# Editing a nanobody against a Mycolicibacter DUF3846 domain-containing protein

The target is a DUF3846 domain-containing protein from Mycolicibacter: MTDTCISALVLYADSAAIPYPSQLNPDVERYHAIVGGYIESVRLTMPDGTQAAMYVNEEGKLDGLPVNPVATLLVRTLNLHIGKQDIVGTVVIVGVDGCEDADVPGAVVSVVQQLHVELRIAGYVRTLRERGER

The starting nanobody, numbered sequentially along its chain, is: QVQLQESGGGLVQAGGSLRLSCTYSGQIAFIILLGWFRQAPGKERETVATIQRLVGAAQYADAVKGRFTISRDNAKDTVYLEMNSLKPEDTAVYYCASSSDGGDLEDFDNWGQGTQVTVSS

Backbone model:
């Protein structure tokens, strides 16, 4: 069989490291292992029409998985009418090419990395207020 | 907690141009949309333009399409409204606002103090 690895972005719910794409085999068992269960797909669409998919644990809220802040804000950024639903647990983001998974788009990676940095800054400011201004 | 501060208002003759700026700060990660709104005396506040902060998609009210441009500079945490071909009907207090949710007027929950724009004939 031909090599089918793609560039994907794995986001953990609580990681200090800036997320970077990694190579993985785009099969369902790989996704199940990463998210820790059965998956559901959330479609992501950039303003220029570029498509991506986010795989999440379909029972993650029932299983009590922690909120994934970067994933949550990414979905809110790209889908104005979905509302304030939280994304929980570890997620996998890939690109979409027709019916197949593809390399995660660089534009999506850039938005994720920006959100990660902004959330780290917001946490730092809140921590200073809790220590010094109470 | 998001703070917004407008600048750039003033008096300008009809047909002229003006650029408004709005600097935002605080919990920036939660700003999904930024917008410019305006209110003339005796009238209700209305949407002028909105922009998605991170990805830049913009929407405009019909009355300003082709004349006004909303843009943002994420390096400076600033959103702009470039107003061209100004008309006396554009006279109003202009407000910058942010939303962590939807794009309707009632979804905007953080507001600046406003800047006056006056267009003389």
């Amino acid at each position: 069989m031909t090599d089918t690895c793609i560039s994907a972005l794995v986001l953990y719910a609580d990681s200090a490291a800036i997320p970077y794409p990694s190579q993985l085999n785009p099969d369902v068992e790989r996704y199940h292992a990463i998210v820790g269960g059965y998956i559901e797909s959330v479609r992501l669409t950039m303003p220029d029409g570029t498509q991506a998919a986010m795989y999440v644990n379909e029972e993650g809220k029932l299983d009590g998985l922690p909120v994934n802040p970067v994933a949550t804000l990414l979905v809110r950024t790209l889908n104005l009418h979905i509302g304030k639903q939280d994304i929980v647990g570890t997620v996998v983001i890939v690109g979409v090419d027709g019916c197949e998974d593809a390399d995660v788009p660089g534009a999506v990676v850039s938005v994720v990395q920006q959100l990660h940095v902004e959330l780290r800054i917001a946490g730092y400011v809140r921590t200073l207020r809790e220590r010094g201004e109470r | 907690q998001v703070q917004l501060q407008e600048s750039g208002g003033g008096l300008v003759q009809a047909g002229g141009s003006l650029r408004l700026s709005c600097t935002y700060s605080g919990q920036i990660a939660f700003i999904i949309l930024l917008g410019w709104f305006r209110q003339a005396p005796g009238k209700e506040r209305e949407t002028v333009a909105t922009i998605q902060r991170l990805v830049g998609a913009a929407q405009y009210a019909d009355a300003v399409k082709g004349r006004f441009t909303i843009s943002r500079d994420n390096a400076k945490d600033t959103v702009y409204l470039e107003m061209n071909s100004l008309k006396p009907e554009d006279t109003a207090v202009y407000y910058c606002a942010s939303s962590s949710d939807g794009g309707d007027l009632e979804d905007f929950d953080n507001w600046g103090q406003g800047t006056q724009v006056t267009v003389s004939s």

Every structure and binding change here is a computational prediction, not an observation.

## F30S

Is the F30S candidate a better binder than the starting design, our first template? No, it is predicted to be poorer. In CDR1, F30 rests against the target's helical L73 and L119, whereas serine finds no lasting partner. These leucines probably need a large nonpolar side chain to cover them.

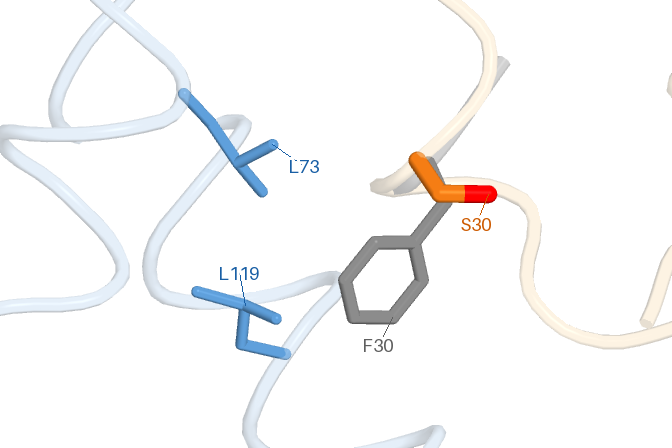
F30S beside target L73 and L119, with the old side chain gray, the new one orange and target residues blue. Throughout, dashed lines are the polar contacts of just the one model drawn; the discussion ignores those that don't recur across predictions.

## L54F

How would binding shift if the template took on L54F? The model expects it to weaken. L54, in CDR2, lies against Q114 and L115 on a target helix. Phenylalanine keeps L115 but trades Q114 for E118, so its ring may fit this spot less well.

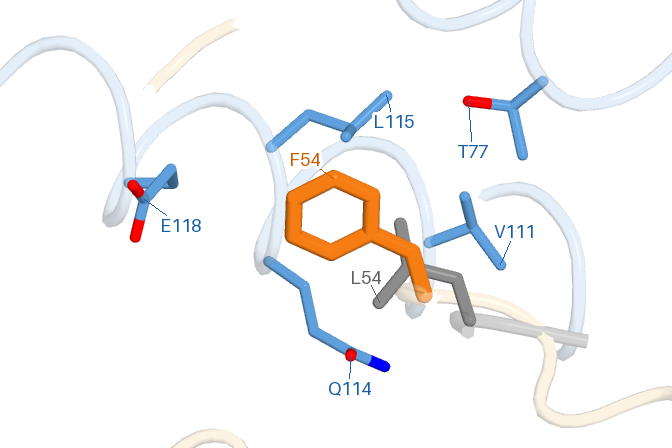
L54F near target Q114, L115 and E118.

## A29R/L33I

Is A29R/L33I, in CDR1, harmful or helpful? Harmful, according to the prediction. A29 touches target E118 and L119. Arginine leaves E118, reaches L73 and A122, and brings its positive charge close to the target's R126. I33 keeps the contact with target L80, but the binder's Q52 loses a hydrogen bond. Charge repulsion is plausible, though neither edit can be blamed separately.

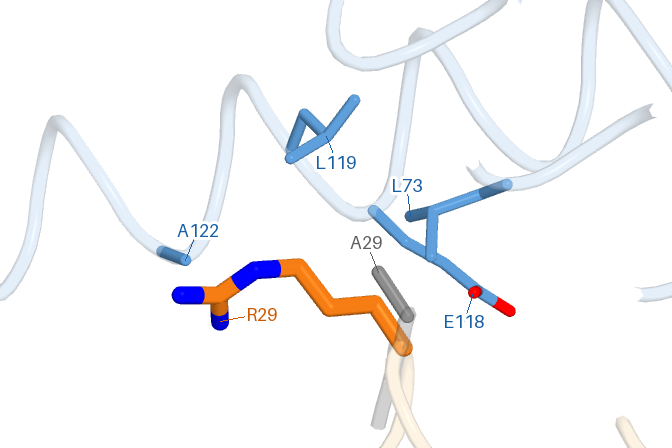
A29R among target L73, E118, L119 and A122.

## A29K

Should A29K go into an affinity-maturation round? No, it is predicted to undermine binding severely. With lysine, the model cannot place the binder reliably. Both long, positive replacements appear in losing candidates, suggesting that the space beside target E118 and L119 suits something small.

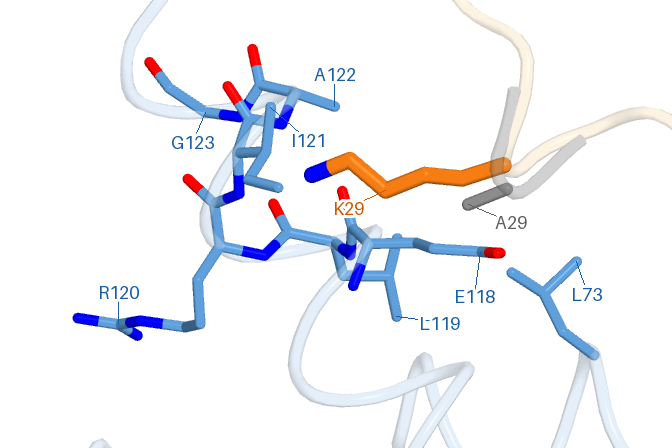
A29K laid onto the template's pose, near target E118 and L119.

## R53Y

Does R53Y make a better binder than the template? No, a far poorer one is predicted. R53, in CDR2, forms a salt bridge with target E118. Tyrosine has no positive charge to offer, and no dependable binding arrangement emerges, so that pairing may be an anchor.

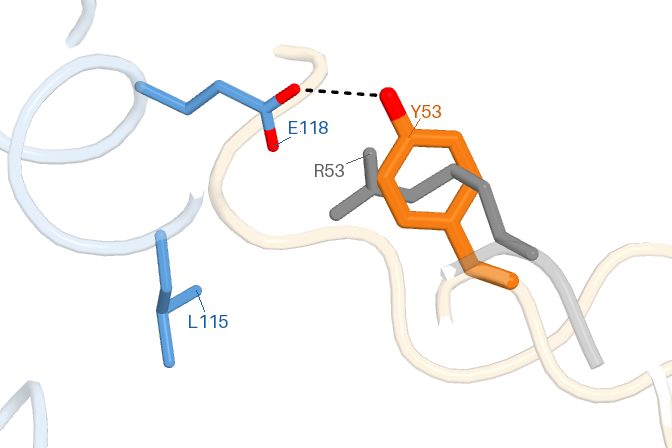
R53Y near target L115 and E118.

## L54P

What would L54P do to binding? It would likely weaken sharply, and the modelled complex becomes uncertain. Proline lacks leucine's reach toward target Q114 and L115 and also constrains the backbone. Either could disturb CDR2.

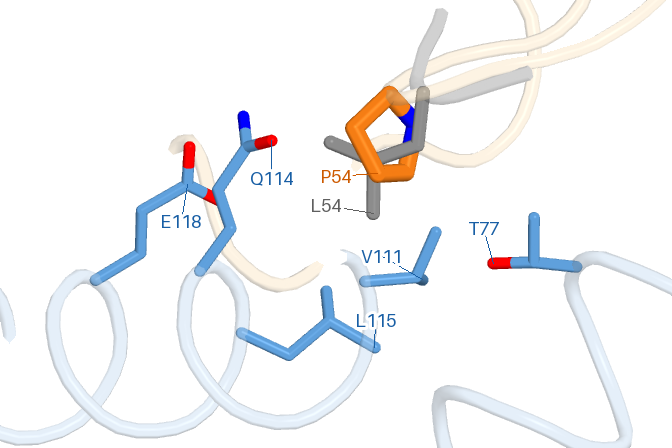
L54P near target Q114, L115 and E118.

## I28Y/L54T

Does I28Y/L54T hurt or help? It hurts greatly in the prediction, leaving no trustworthy docked structure. I28, in CDR1, only grazes target E118, while L54 covers nonpolar L115. A shorter, polar threonine might cover it poorly, but the bulky tyrosine could also be responsible.

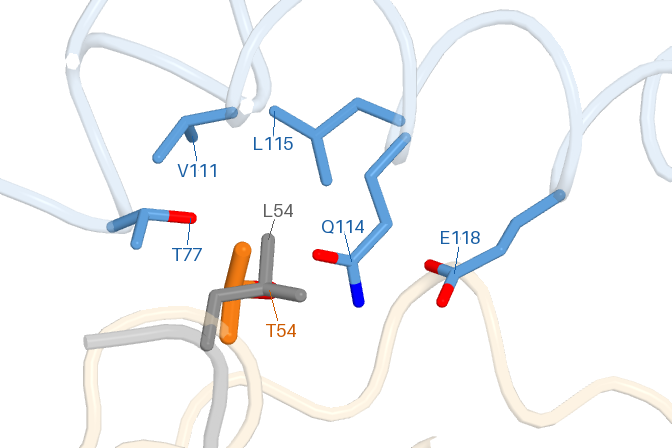
L54T near target Q114, L115 and E118.

## Q52R

Does Q52R belong in the maturation round? Yes, it is predicted to boost binding. Q52, in CDR2, hydrogen-bonds to the backbone of target T77 and leans on L80. Arginine keeps both interactions and also bonds to the backbone of L78, probably helped by its length and hydrogen-bond donors. In CDR3, the backbone of S100 gains a hydrogen bond to target R76. This candidate becomes the template.

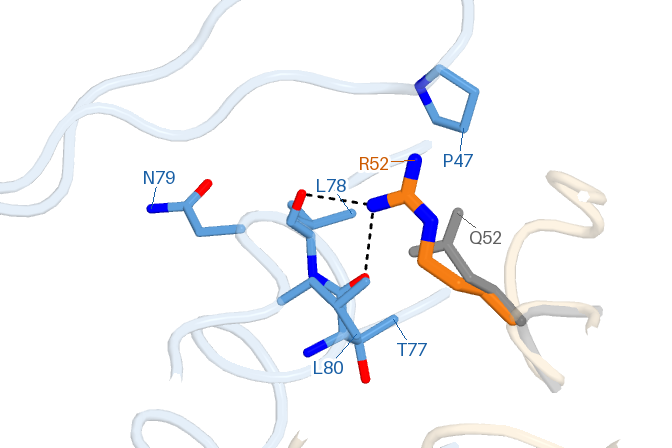
Q52R near target T77, L78 and L80.

## L54Y

Is the L54Y candidate better than this new template? No, its computed binding is poorer. Leucine now touches target L115, and tyrosine extends to Q114 and E118 as well, while the binder's I28 loses E118. As with phenylalanine, shape seems to matter more than the extra reach of a ring.

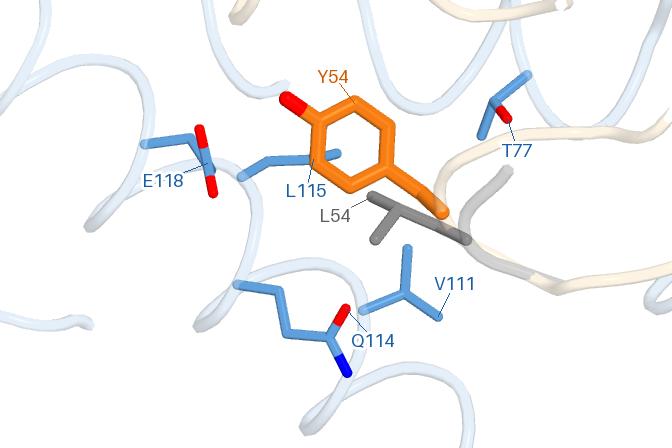
L54Y near target Q114, L115 and E118.

## F30L

How would binding respond to F30L? It is expected to weaken. Leucine holds on to target L73 but lets go of L119. Together with the serine result, this suggests that being nonpolar is insufficient: the side chain must span both leucines.

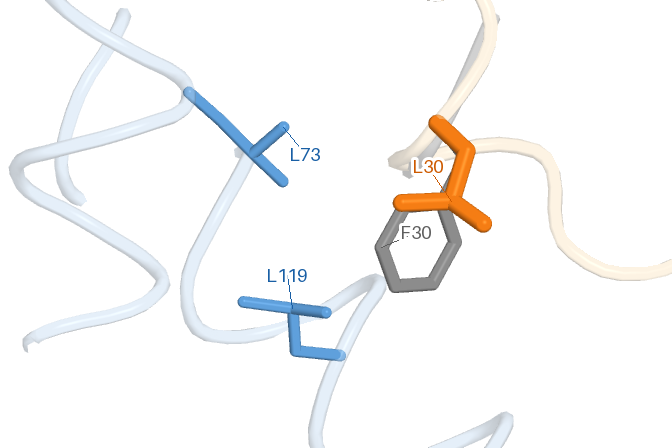
F30L beside target L73 and L119.

## I32K

Is I32K a liability or an asset? A serious liability, the model predicts, and it settles on no convincing complex. I32, in CDR1, sits against the target's helical R76. Lysine would put a positive charge beside that arginine, a likely source of repulsion.

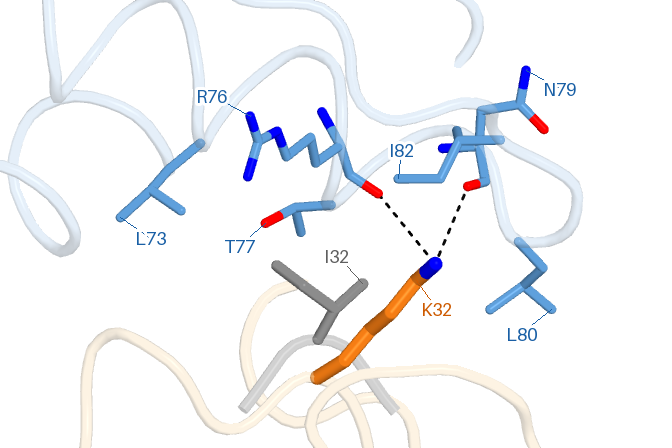
I32K near target L73, R76 and T77.

## L33V

Should L33V be taken forward? Yes, it boosts predicted binding. The shorter valine gives up leucine's contact with target L80 and makes no stable replacement, while neighbouring I32 gains target L73. CDR1 may settle differently, but the contacts do not clearly explain the gain. The template now carries L33V/Q52R.

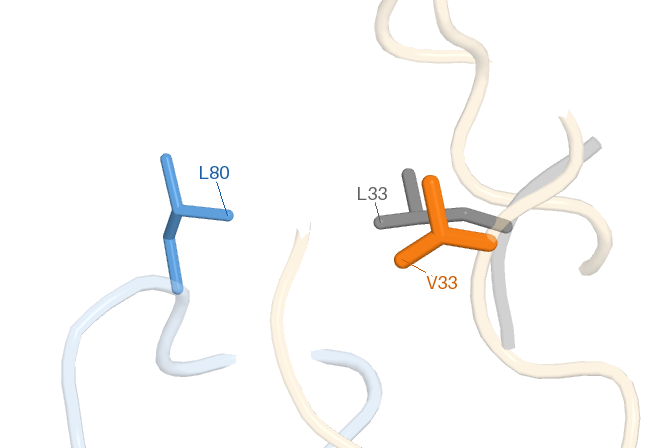
L33V near target L80.

## F30V/I32Q

Does F30V/I32Q outperform the template? No, it is predicted to bind far more poorly. V30 loses target L119 and only brushes L73. Q32 gains hydrogen bonds with target T77 but also leaves L73, and the binder's S100 and D101 lose their hold on R76. The new bonds apparently cannot offset these losses, though the edits' separate effects are unknown.

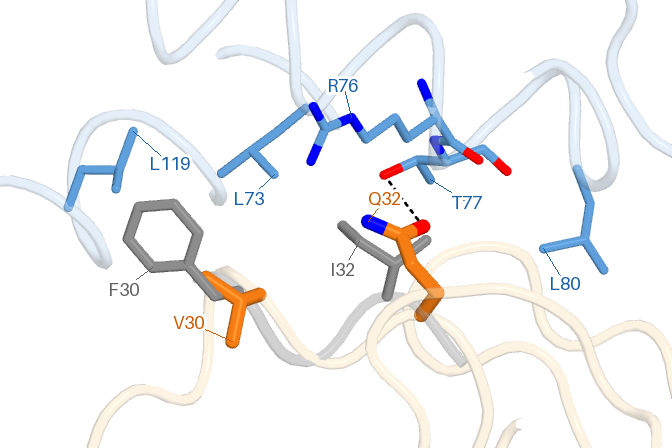
F30V/I32Q among target L73, R76, T77 and L119.

## V55P

Which way would V55P move binding? Steeply downward, in the prediction. V55, in CDR2, nestles against the target's loop residue P47 and helical T77. Proline trades T77 for M46, on a strand. The binder's I32 also loses target L73, and S100 loses its bond to R76, so a stiffer loop may shift the whole binder.

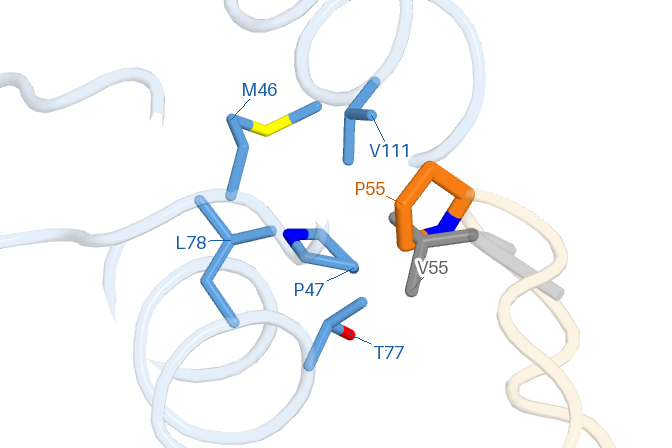
V55P near target M46, P47 and T77.

## V55H

Is V55H damaging or useful? Damaging, by the model's estimate. Histidine keeps target P47 but exchanges T77 for L78, and the binder's A57 slips off P47. Both replacements lose T77, suggesting that compact, branched valine fits this site best of those tried.

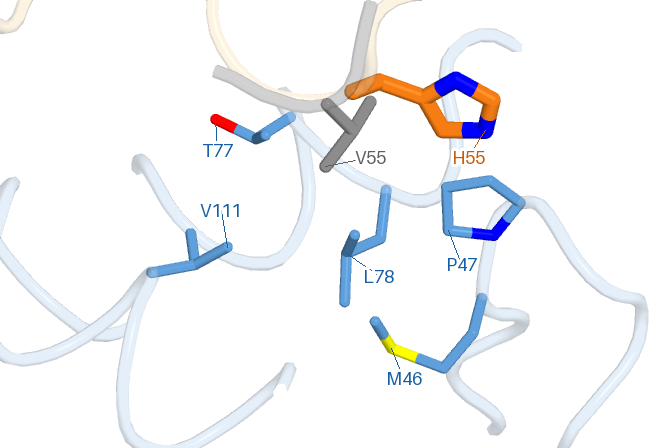
V55H near target P47, T77 and L78.

## D101G/D104R

Has D101G/D104R, in CDR3, earned a place in the maturation round? Yes, it is expected to strengthen binding. Glycine gives up D101's salt bridge with target R76, and its backbone instead hydrogen-bonds to K84 in a target loop. The binder's D107 adds a backbone hydrogen bond to K84, and D109 a salt bridge. Position 104 has no persistent target contact before or after. Glycine's flexibility may let CDR3 rearrange, but neither edit is tested alone. Both join the template.

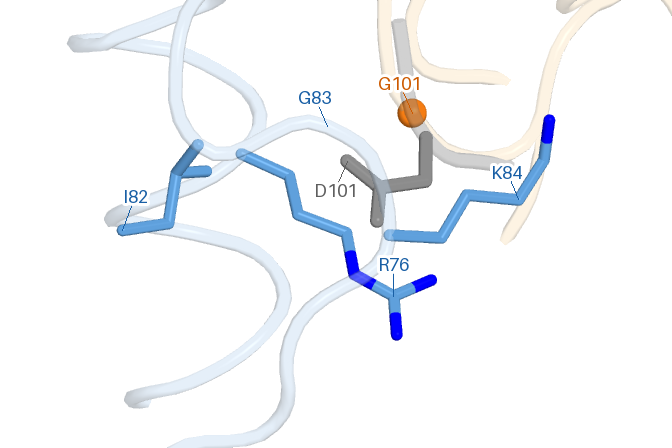
D101G near target R76 and K84.

## R52Y/G102F

Is R52Y/G102F an improvement on the template? No, predicted binding is far poorer, with no reliable placement on the target. Tyrosine may not reproduce R52's bond to the backbone of target T77. Phenylalanine adds bulk in CDR3 where G102 only skims target L80 and G83. Either edit could be the cause.

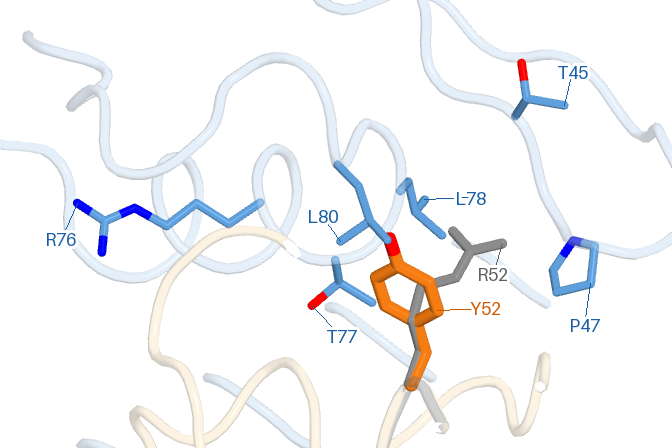
R52Y laid onto the template's pose, near target T77, L78 and L80.

## What the predictions favor

The best design carries L33V/Q52R/D101G/D104R. It is predicted to bind far better than the starting nanobody, and its interface is modelled with confidence.

Its sequence is: QVQLQESGGGLVQAGGSLRLSCTYSGQIAFIIVLGWFRQAPGKERETVATIRRLVGAAQYADAVKGRFTISRDNAKDTVYLEMNSLKPEDTAVYYCASSSGGGRLEDFDNWGQGTQVTVSS

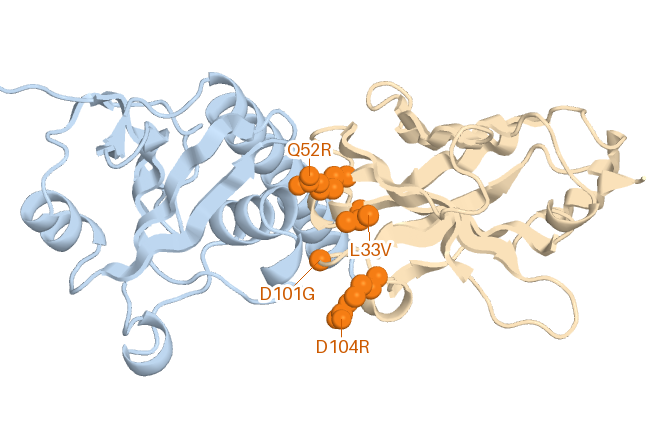
The final complex, with the target pale blue, the binder pale orange and the side chains that differ from the start as orange spheres.

The predictions favor closely fitted nonpolar side chains over the target's helices. In CDR1, that means a small A29 beside target E118 and L119, an aromatic F30 spanning L73 and L119, and an uncharged I32 against L73, R76 and T77. Position 33 does better with valine than leucine, even without a direct contact. In CDR2, L54 covers target V111 and L115, while V55 and A57 meet P47.

Polar interactions surround this core. The binder's R52 bonds to the backbone of target T77, and R53 pairs with E118. In CDR3, the backbone of S100 holds target R76, while the backbones of G101 and D107 and the acidic side chain of D109 engage K84.

The predictions argue against long positive side chains at binder positions 29 and 32, smaller residues at 30, losing the charge at 53, aromatic rings at 54, histidine at 55, and proline at either 54 or 55.